Interface mutations in a nanobody designed against a CHAP domain-containing protein

The starting design was a 116-residue nanobody (VHH), modelled against a site formed by a helix and neighbouring loop and strand residues of a CHAP domain-containing protein from Actinomycetes.

Target sequence: MQVASPGDGTAQGAIEWFQARIGDTSYQGLCEKAVENAWGTTGVWPSAIAHWKGAVRAGKAHTDGSTPPKGAFVYWDISRYGHVGIADGKGGFYATSVNGAIGHANSLSYFDNYLGWSDPQVPAS

Starting nanobody: EVQLQASGGGLVQAGGSLRLSCAASRSISSLLAMGWYRQAPGKQRELVASIDDEGETYYPDSVKGRFAISRDNAENTVYLQMNSLKPEDTAVYYCNTWLTLRKQFWGQGTQVTVSS

Numbering is sequential along each chain and follows no antibody scheme. Residues are the binder's unless labelled as the target's. All structures and binding outcomes here were predicted, and none was measured.

CDR2 gathered around target R57: D52 formed a salt bridge with it, S50 hydrogen-bonded to its backbone, and E56 and Y58 packed against it. Y58 also reached target A58, while framework L47 covered target A58 and G59. In CDR1, L32 rested on target K53. In CDR3, W98 lay across target W52, V56, A61 and T63, and R102 contacted target L115. L101 made a backbone hydrogen bond to target W52 and packed against target W52, K53, D77 and L115. This design was the first running best.

(1) With T57->Y + Y58->F + L101->I in place, predicted binding fell sharply. Y57, like the threonine, only grazed target R57, and F58 kept the tyrosine's contacts with target R57 and A58. I101 retained the backbone hydrogen bond but lost target K53, and S50 stopped packing against target R57. These modest changes did not clearly account for so large a fall.

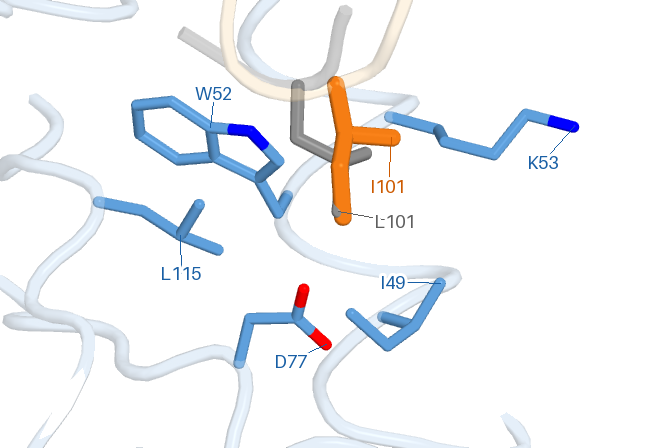
L101->I beside target I49, W52, K53, D77 and L115, with the old side chain in gray, the new one in orange and target residues in blue. Dashes in these pictures mark polar contacts in a single prediction; only those that persist from model to model count as bonds in the text.

(2) The variant D53->K + T57->L + Y58->R was predicted to bind far more weakly than the running best. No reliable binding position emerged. Y58 had packed against target R57 and A58, and D53 had been just within reach of target K53. Both replacements brought positive charge toward these basic target residues, so repulsion was a plausible cause.

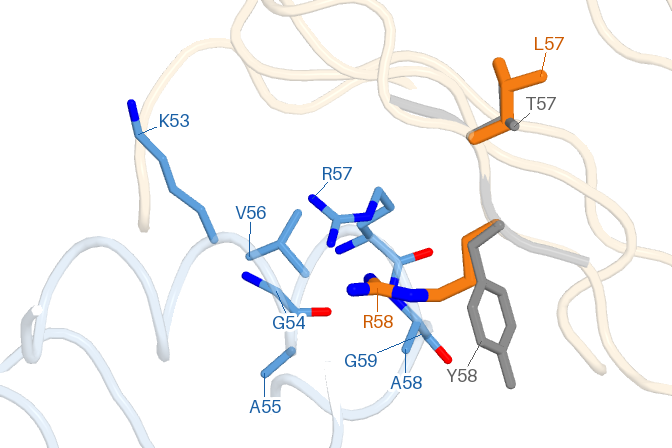
Y58->R and T57->L laid onto the earlier design's pose, near target K53, V56, R57 and A58.

(3) For target binding, S50->T + Y58->M + L101->V presumably made the binder far inferior to the running best. Its placement was too uncertain to assign contacts. Threonine added a methyl group where S50 met the backbone of target R57, methionine removed the ring lying on that arginine, and valine offered less surface to target W52 and L115. Any of these could have contributed.

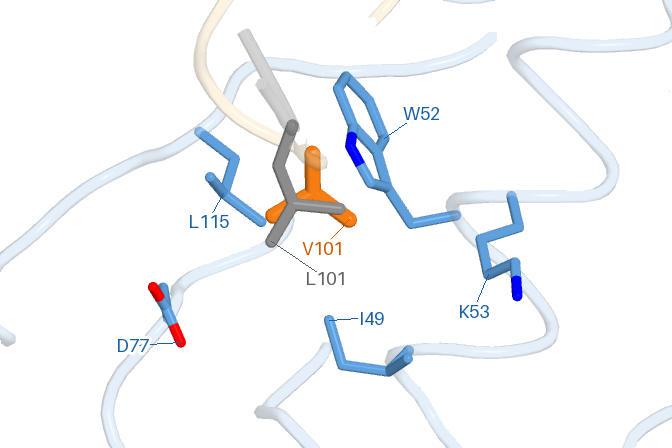
L101->V with target I49, W52, K53, D77 and L115.

(4) With D52->E + W98->I + L101->Q, modelled binding dropped steeply. The binder had no dependable pose. Glutamate kept the charge that paired with target R57 but placed it on a longer side chain. Perhaps more seriously, the patch around target W52 lost the broad ring of W98 and faced a polar amide in place of L101.

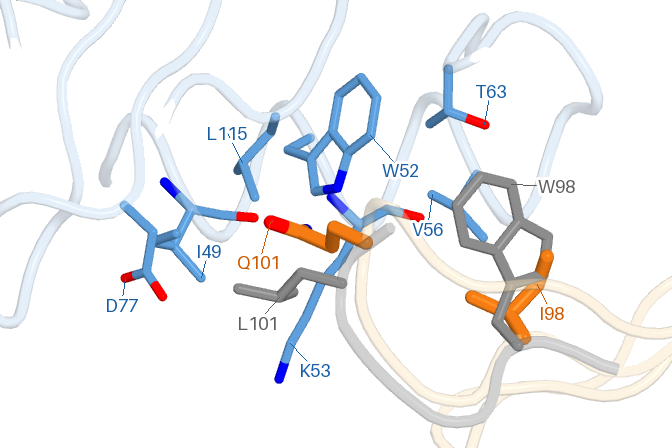
L101->Q and W98->I laid onto the earlier design's pose, near target W52, V56, T63 and L115.

(5) The pair S50->G + L101->F gave much weaker predicted binding than the running best. The complex could not be modelled with confidence. Glycine lacks the hydroxyl with which serine can hydrogen-bond to the backbone of target R57, and phenylalanine may have been too bulky for the space between target W52 and L115.

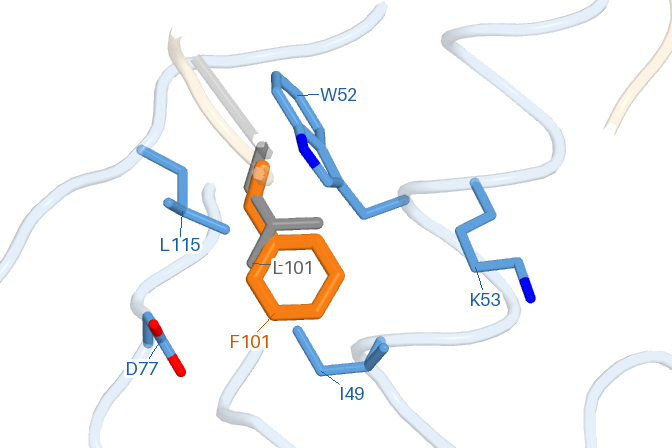
L101->F with target I49, W52, K53, D77 and L115.

(6) In predicted binding, D52->K + D53->S + R102->Y left the binder far behind the running best. No settled orientation was found. The mutations removed two acids from the loop facing target K53 and R57, and turned the salt-bridge partner of that arginine into a like charge. This was a likely cost, although the loss of R102 from target L115 was not tested separately.

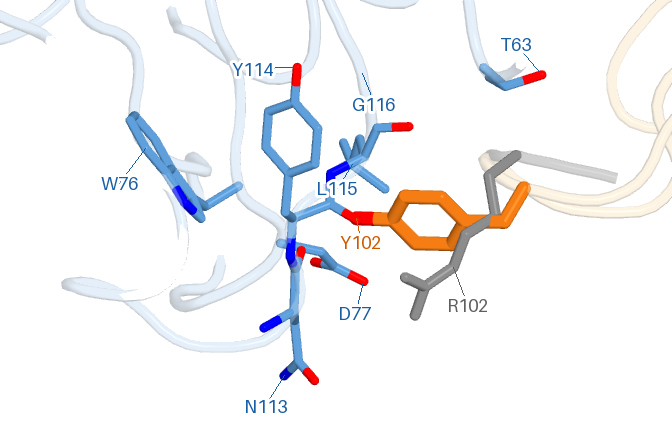
R102->Y laid onto the earlier design's pose, near target T63, N113, Y114 and L115.

(7) With D53->L + W98->F in place, computed binding fell. F98 still packed against target V56 and T63 but no longer reached target W52 or A61, suggesting that a single ring was too small to span the patch. L53 lost the aspartate's marginal contact with target K53. A new hydrogen bond from Q104 to target T63 apparently did not compensate.

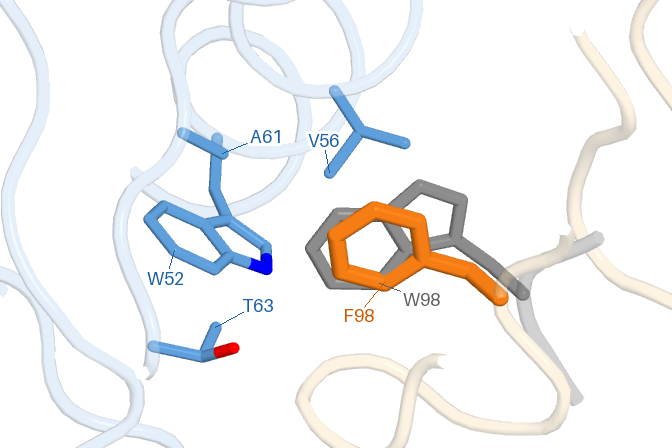
W98->F with target W52, V56, A61 and T63.

(8) The variant T57->D + W98->V + L101->F was expected to bind much more weakly than the running best. It yielded no trustworthy pose. T57 had hardly contacted target R57, whereas W98 and L101 had both packed against target W52. Shrinking one and enlarging the other may have spoiled the fit of CDR3.

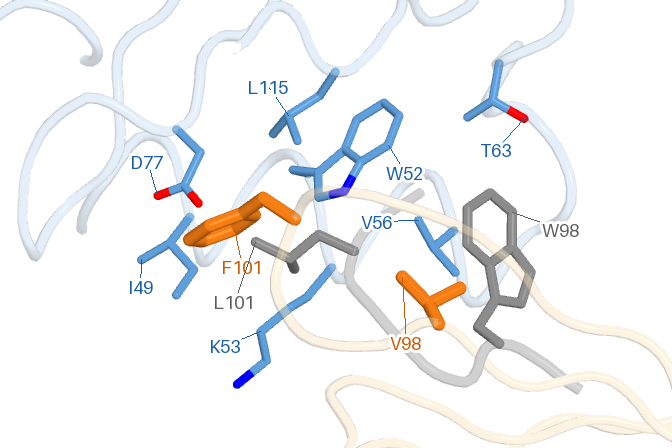
L101->F and W98->V with target W52, V56, T63 and L115.

(9) For target binding, L32->F + A33->V + E56->P presumably made the binder superior to the running best. F32 extended the leucine's contact with target K53 to target W52 and V56, and V33 packed against target V56, which alanine had only brushed. P56 stayed on target R57. D52 gained packing and E54 a salt bridge with target K53, while L101 lost contact with that lysine. Fuller nonpolar coverage of the helix offered a reasonable explanation, and all three mutations were carried forward in the new running best.

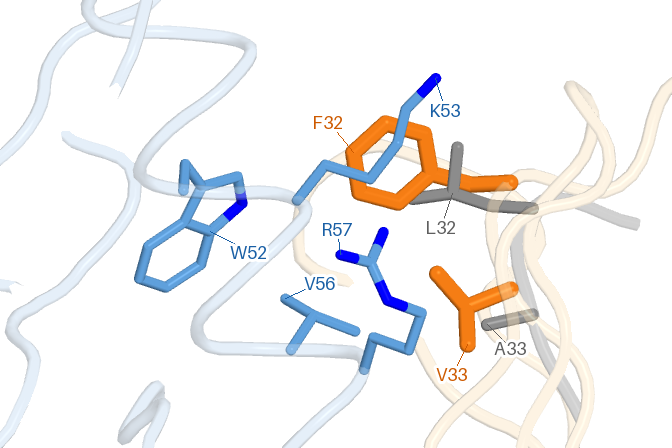
L32->F and A33->V with target W52, K53, V56 and R57.

(10) With S30->D + L101->I added, predicted binding rose. Position 30 had no persistent target contact before or after. I101 kept the backbone hydrogen bond to target W52 and the packing on target W52 and L115, but exchanged target D77 for I49, a more natural partner for a hydrocarbon side chain. R102 gained a hydrogen bond to the backbone of target N113. Isoleucine had also appeared in variant 1, so its value may have depended on its surroundings, and an indirect effect of D30 remained possible. This variant became the running best.

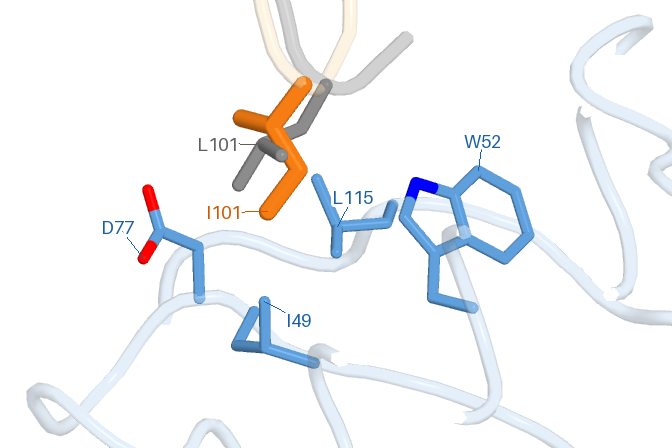
L101->I with target I49, W52, D77 and L115.

(11) The combination F32->R + D52->N + R102->H was predicted to bind far more weakly than the running best. Its position on the target was unresolved. Arginine replaced a ring lying on target W52, K53 and V56, while asparagine could not form the salt bridge to target R57. Both made the binder more positive opposite a basic helix, which was probably unfavorable. Histidine also shortened the residue that had reached target N113 and L115.

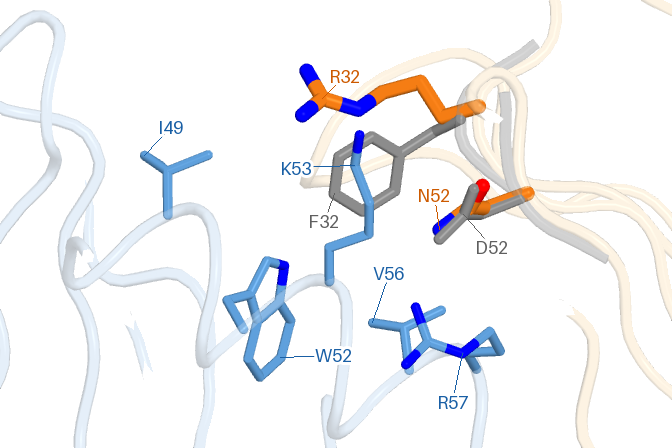
F32->R and D52->N laid onto the earlier design's pose, near target W52, K53, V56 and R57.

(12) In modelled binding, F32->Y + P56->I + T57->Y put the binder ahead of the running best. Y32 kept target K53 and V56 but lost target W52. I56 packed against target R57, as proline had, and Y57 remained at the fringe of that arginine. L47 regained target G59 and W98 regained target A61, both contacts of the starting design. The binder may have seated more evenly, but the contacts singled out no one mutation. All three were retained in the new running best.

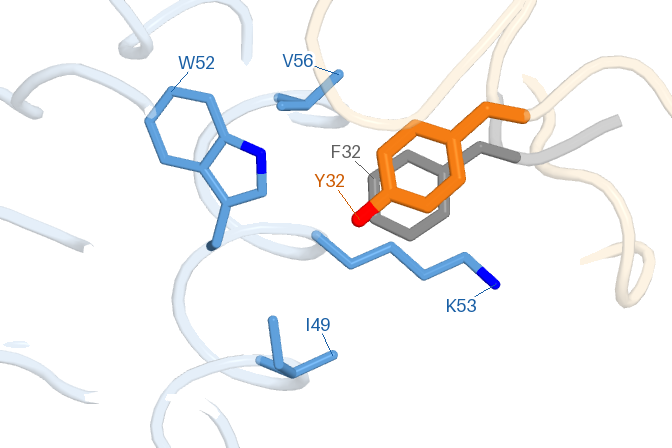
F32->Y with target I49, W52, K53 and V56.

(13) With Y32->L + D52->S + I56->D in place, predicted binding fell steeply. No credible pose was obtained. Leucine, the starting residue, removed the ring from target K53 and V56, and serine gave up the salt bridge to target R57. If the new acid at position 56 offered that arginine another partner, it was apparently not enough.

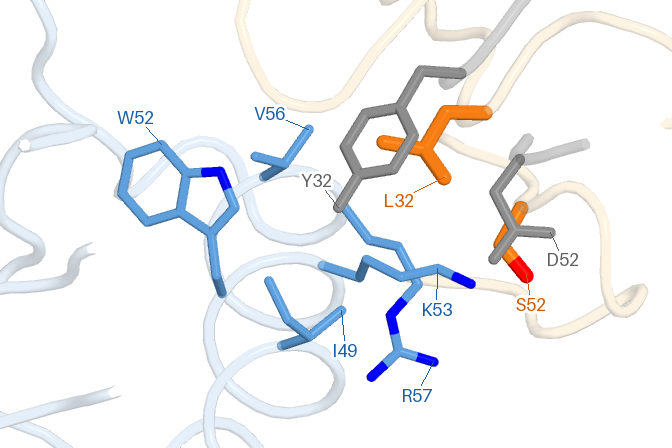
Y32->L and D52->S with target W52, K53, V56 and R57.

(14) The variant V33->R + S50->V + I101->L had far weaker computed binding than the running best. It could not be placed reliably. A long, charged side chain replaced the valine packed against target V56, and a nonpolar one replaced the serine bonded to the backbone of target R57. These seemed likelier disruptions than the return to leucine, which earlier designs had accommodated.

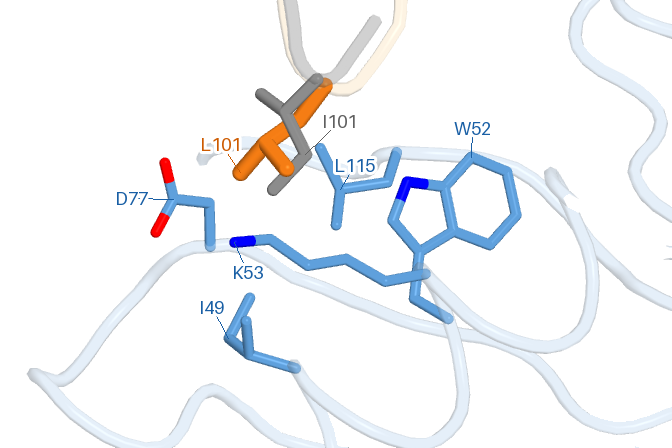
I101->L with target I49, W52, K53, D77 and L115.

(15) For target binding, I56->T + R102->I presumably left the binder about on par with the running best. T56 preserved the packing against target R57. R102 had by then been hydrogen-bonding to the backbone of target Y114; I102 lost that bond but kept target L115 and added target T63. Extra packing may have offset the lost polar contact. The running best was unchanged.

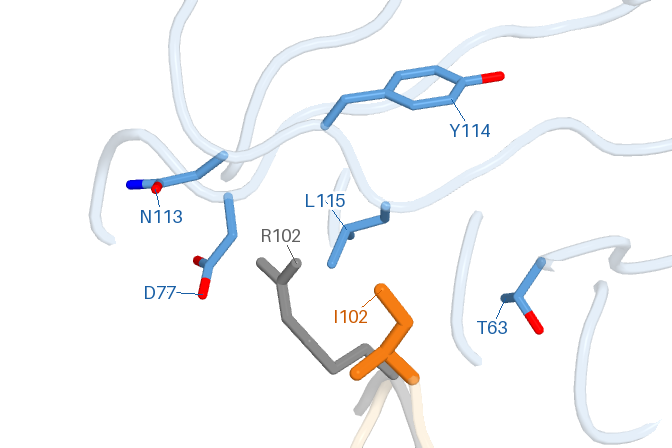
R102->I with target T63, N113, Y114 and L115.

(16) With E54->W + I56->D + Y57->E, predicted binding dropped sharply. W54 made only glancing contact with target K53, where glutamate had formed a salt bridge. D56 still packed against target R57 and E57 remained peripheral, but neither formed a salt bridge with it. The result suggested that acids needed accurate placement, and that simply adding them near the basic helix was insufficient.

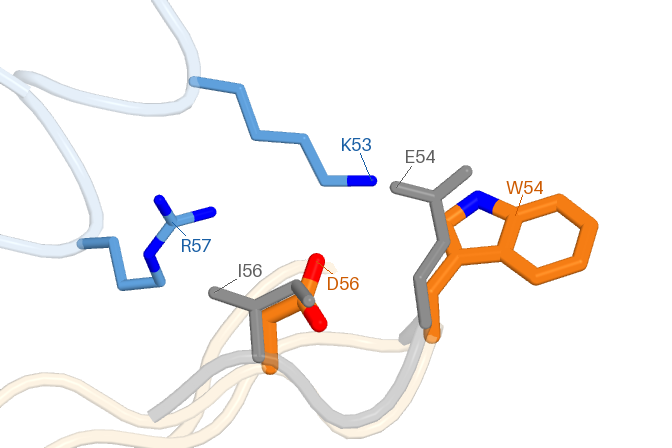
I56->D and E54->W with target K53 and R57.

(17) The double reversion V33->A + I101->L was predicted to bind far more weakly than the running best. A33 scarcely reached target V56, and L101 contacted target K53 in place of I49 while keeping its backbone hydrogen bond. Y32 also lost target V56, and D52 stopped packing against target K53. The two branched residues thus appeared to support the fit of their neighbours, although their separate contributions were unknown.

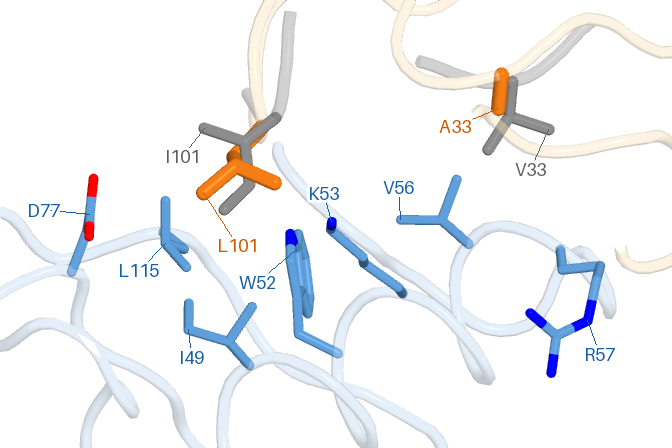
I101->L and V33->A with target I49, W52, K53, V56 and L115.

(18) In predicted binding, Y58->F + R102->Q left the binder roughly level with the running best. F58 kept target R57 and A58, suggesting that the ring mattered more than the hydroxyl. Q102 hydrogen-bonded to the backbone of target Y114 and L115 and packed against target T63 and L115, so positive charge seemed dispensable there. Neither mutation was carried forward.

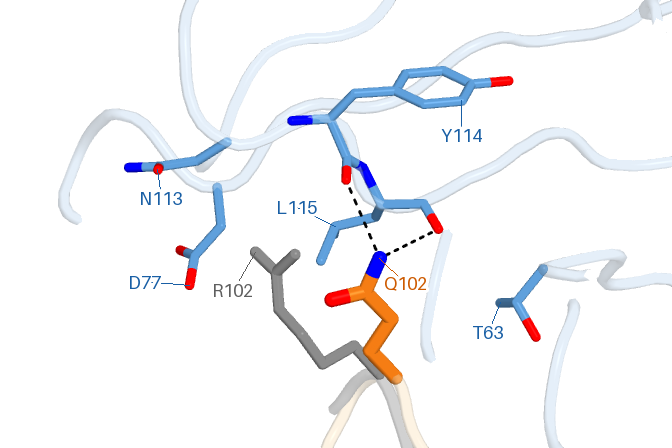
R102->Q with target T63, N113, Y114 and L115.

The best design overall was variant 12, which differed from the start by S30->D + L32->Y + A33->V + E56->I + T57->Y + L101->I. It was predicted to bind far better than the starting design, with a confidently modelled interface.

Final nanobody: EVQLQASGGGLVQAGGSLRLSCAASRSISDLYVMGWYRQAPGKQRELVASIDDEGIYYYPDSVKGRFAISRDNAENTVYLQMNSLKPEDTAVYYCNTWLTIRKQFWGQGTQVTVSS

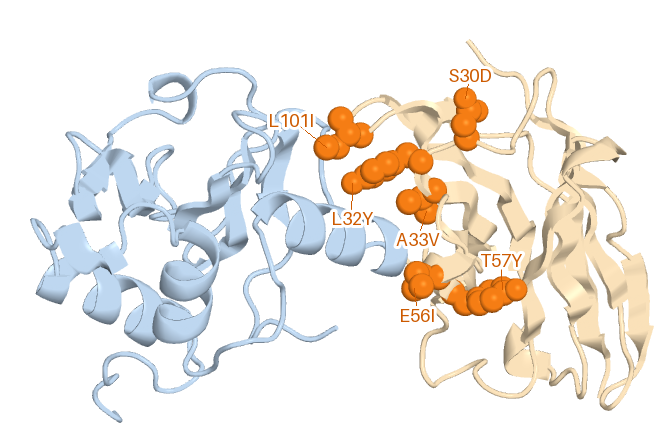
The whole final complex, with the target in pale blue, the binder in pale orange and side chains that differ from the start as orange spheres.

Because mutations always came in groups, the preferences of individual positions remained inferences. The predictions favored well-placed acids opposite the target's basic helix: D52 paired with target R57, and D53 and E54 paired with target K53. Around target R57 they also favored a small hydrogen-bonding serine at position 50 and an aromatic ring at 58, with isoleucine or threonine at 56 and framework L47 covering target A58 and G59.

On the nonpolar surface, the predictions favored an aromatic residue at 32 over target K53 and V56, valine at 33 against target V56, and tryptophan at 98 spanning target W52, V56, A61 and T63. At 101 they favored isoleucine, alongside V33, packed among target I49, W52 and L115 with its backbone bonded to target W52. Position 102 was more permissive, accommodating arginine, glutamine or isoleucine against target L115.

The predictions argued against new positive charge facing the helix, aspartate at 56, and valine, glutamine or phenylalanine at 101. Above all, they favored keeping S50, D52 and W98, since every variant that replaced one of them was predicted to bind more weakly.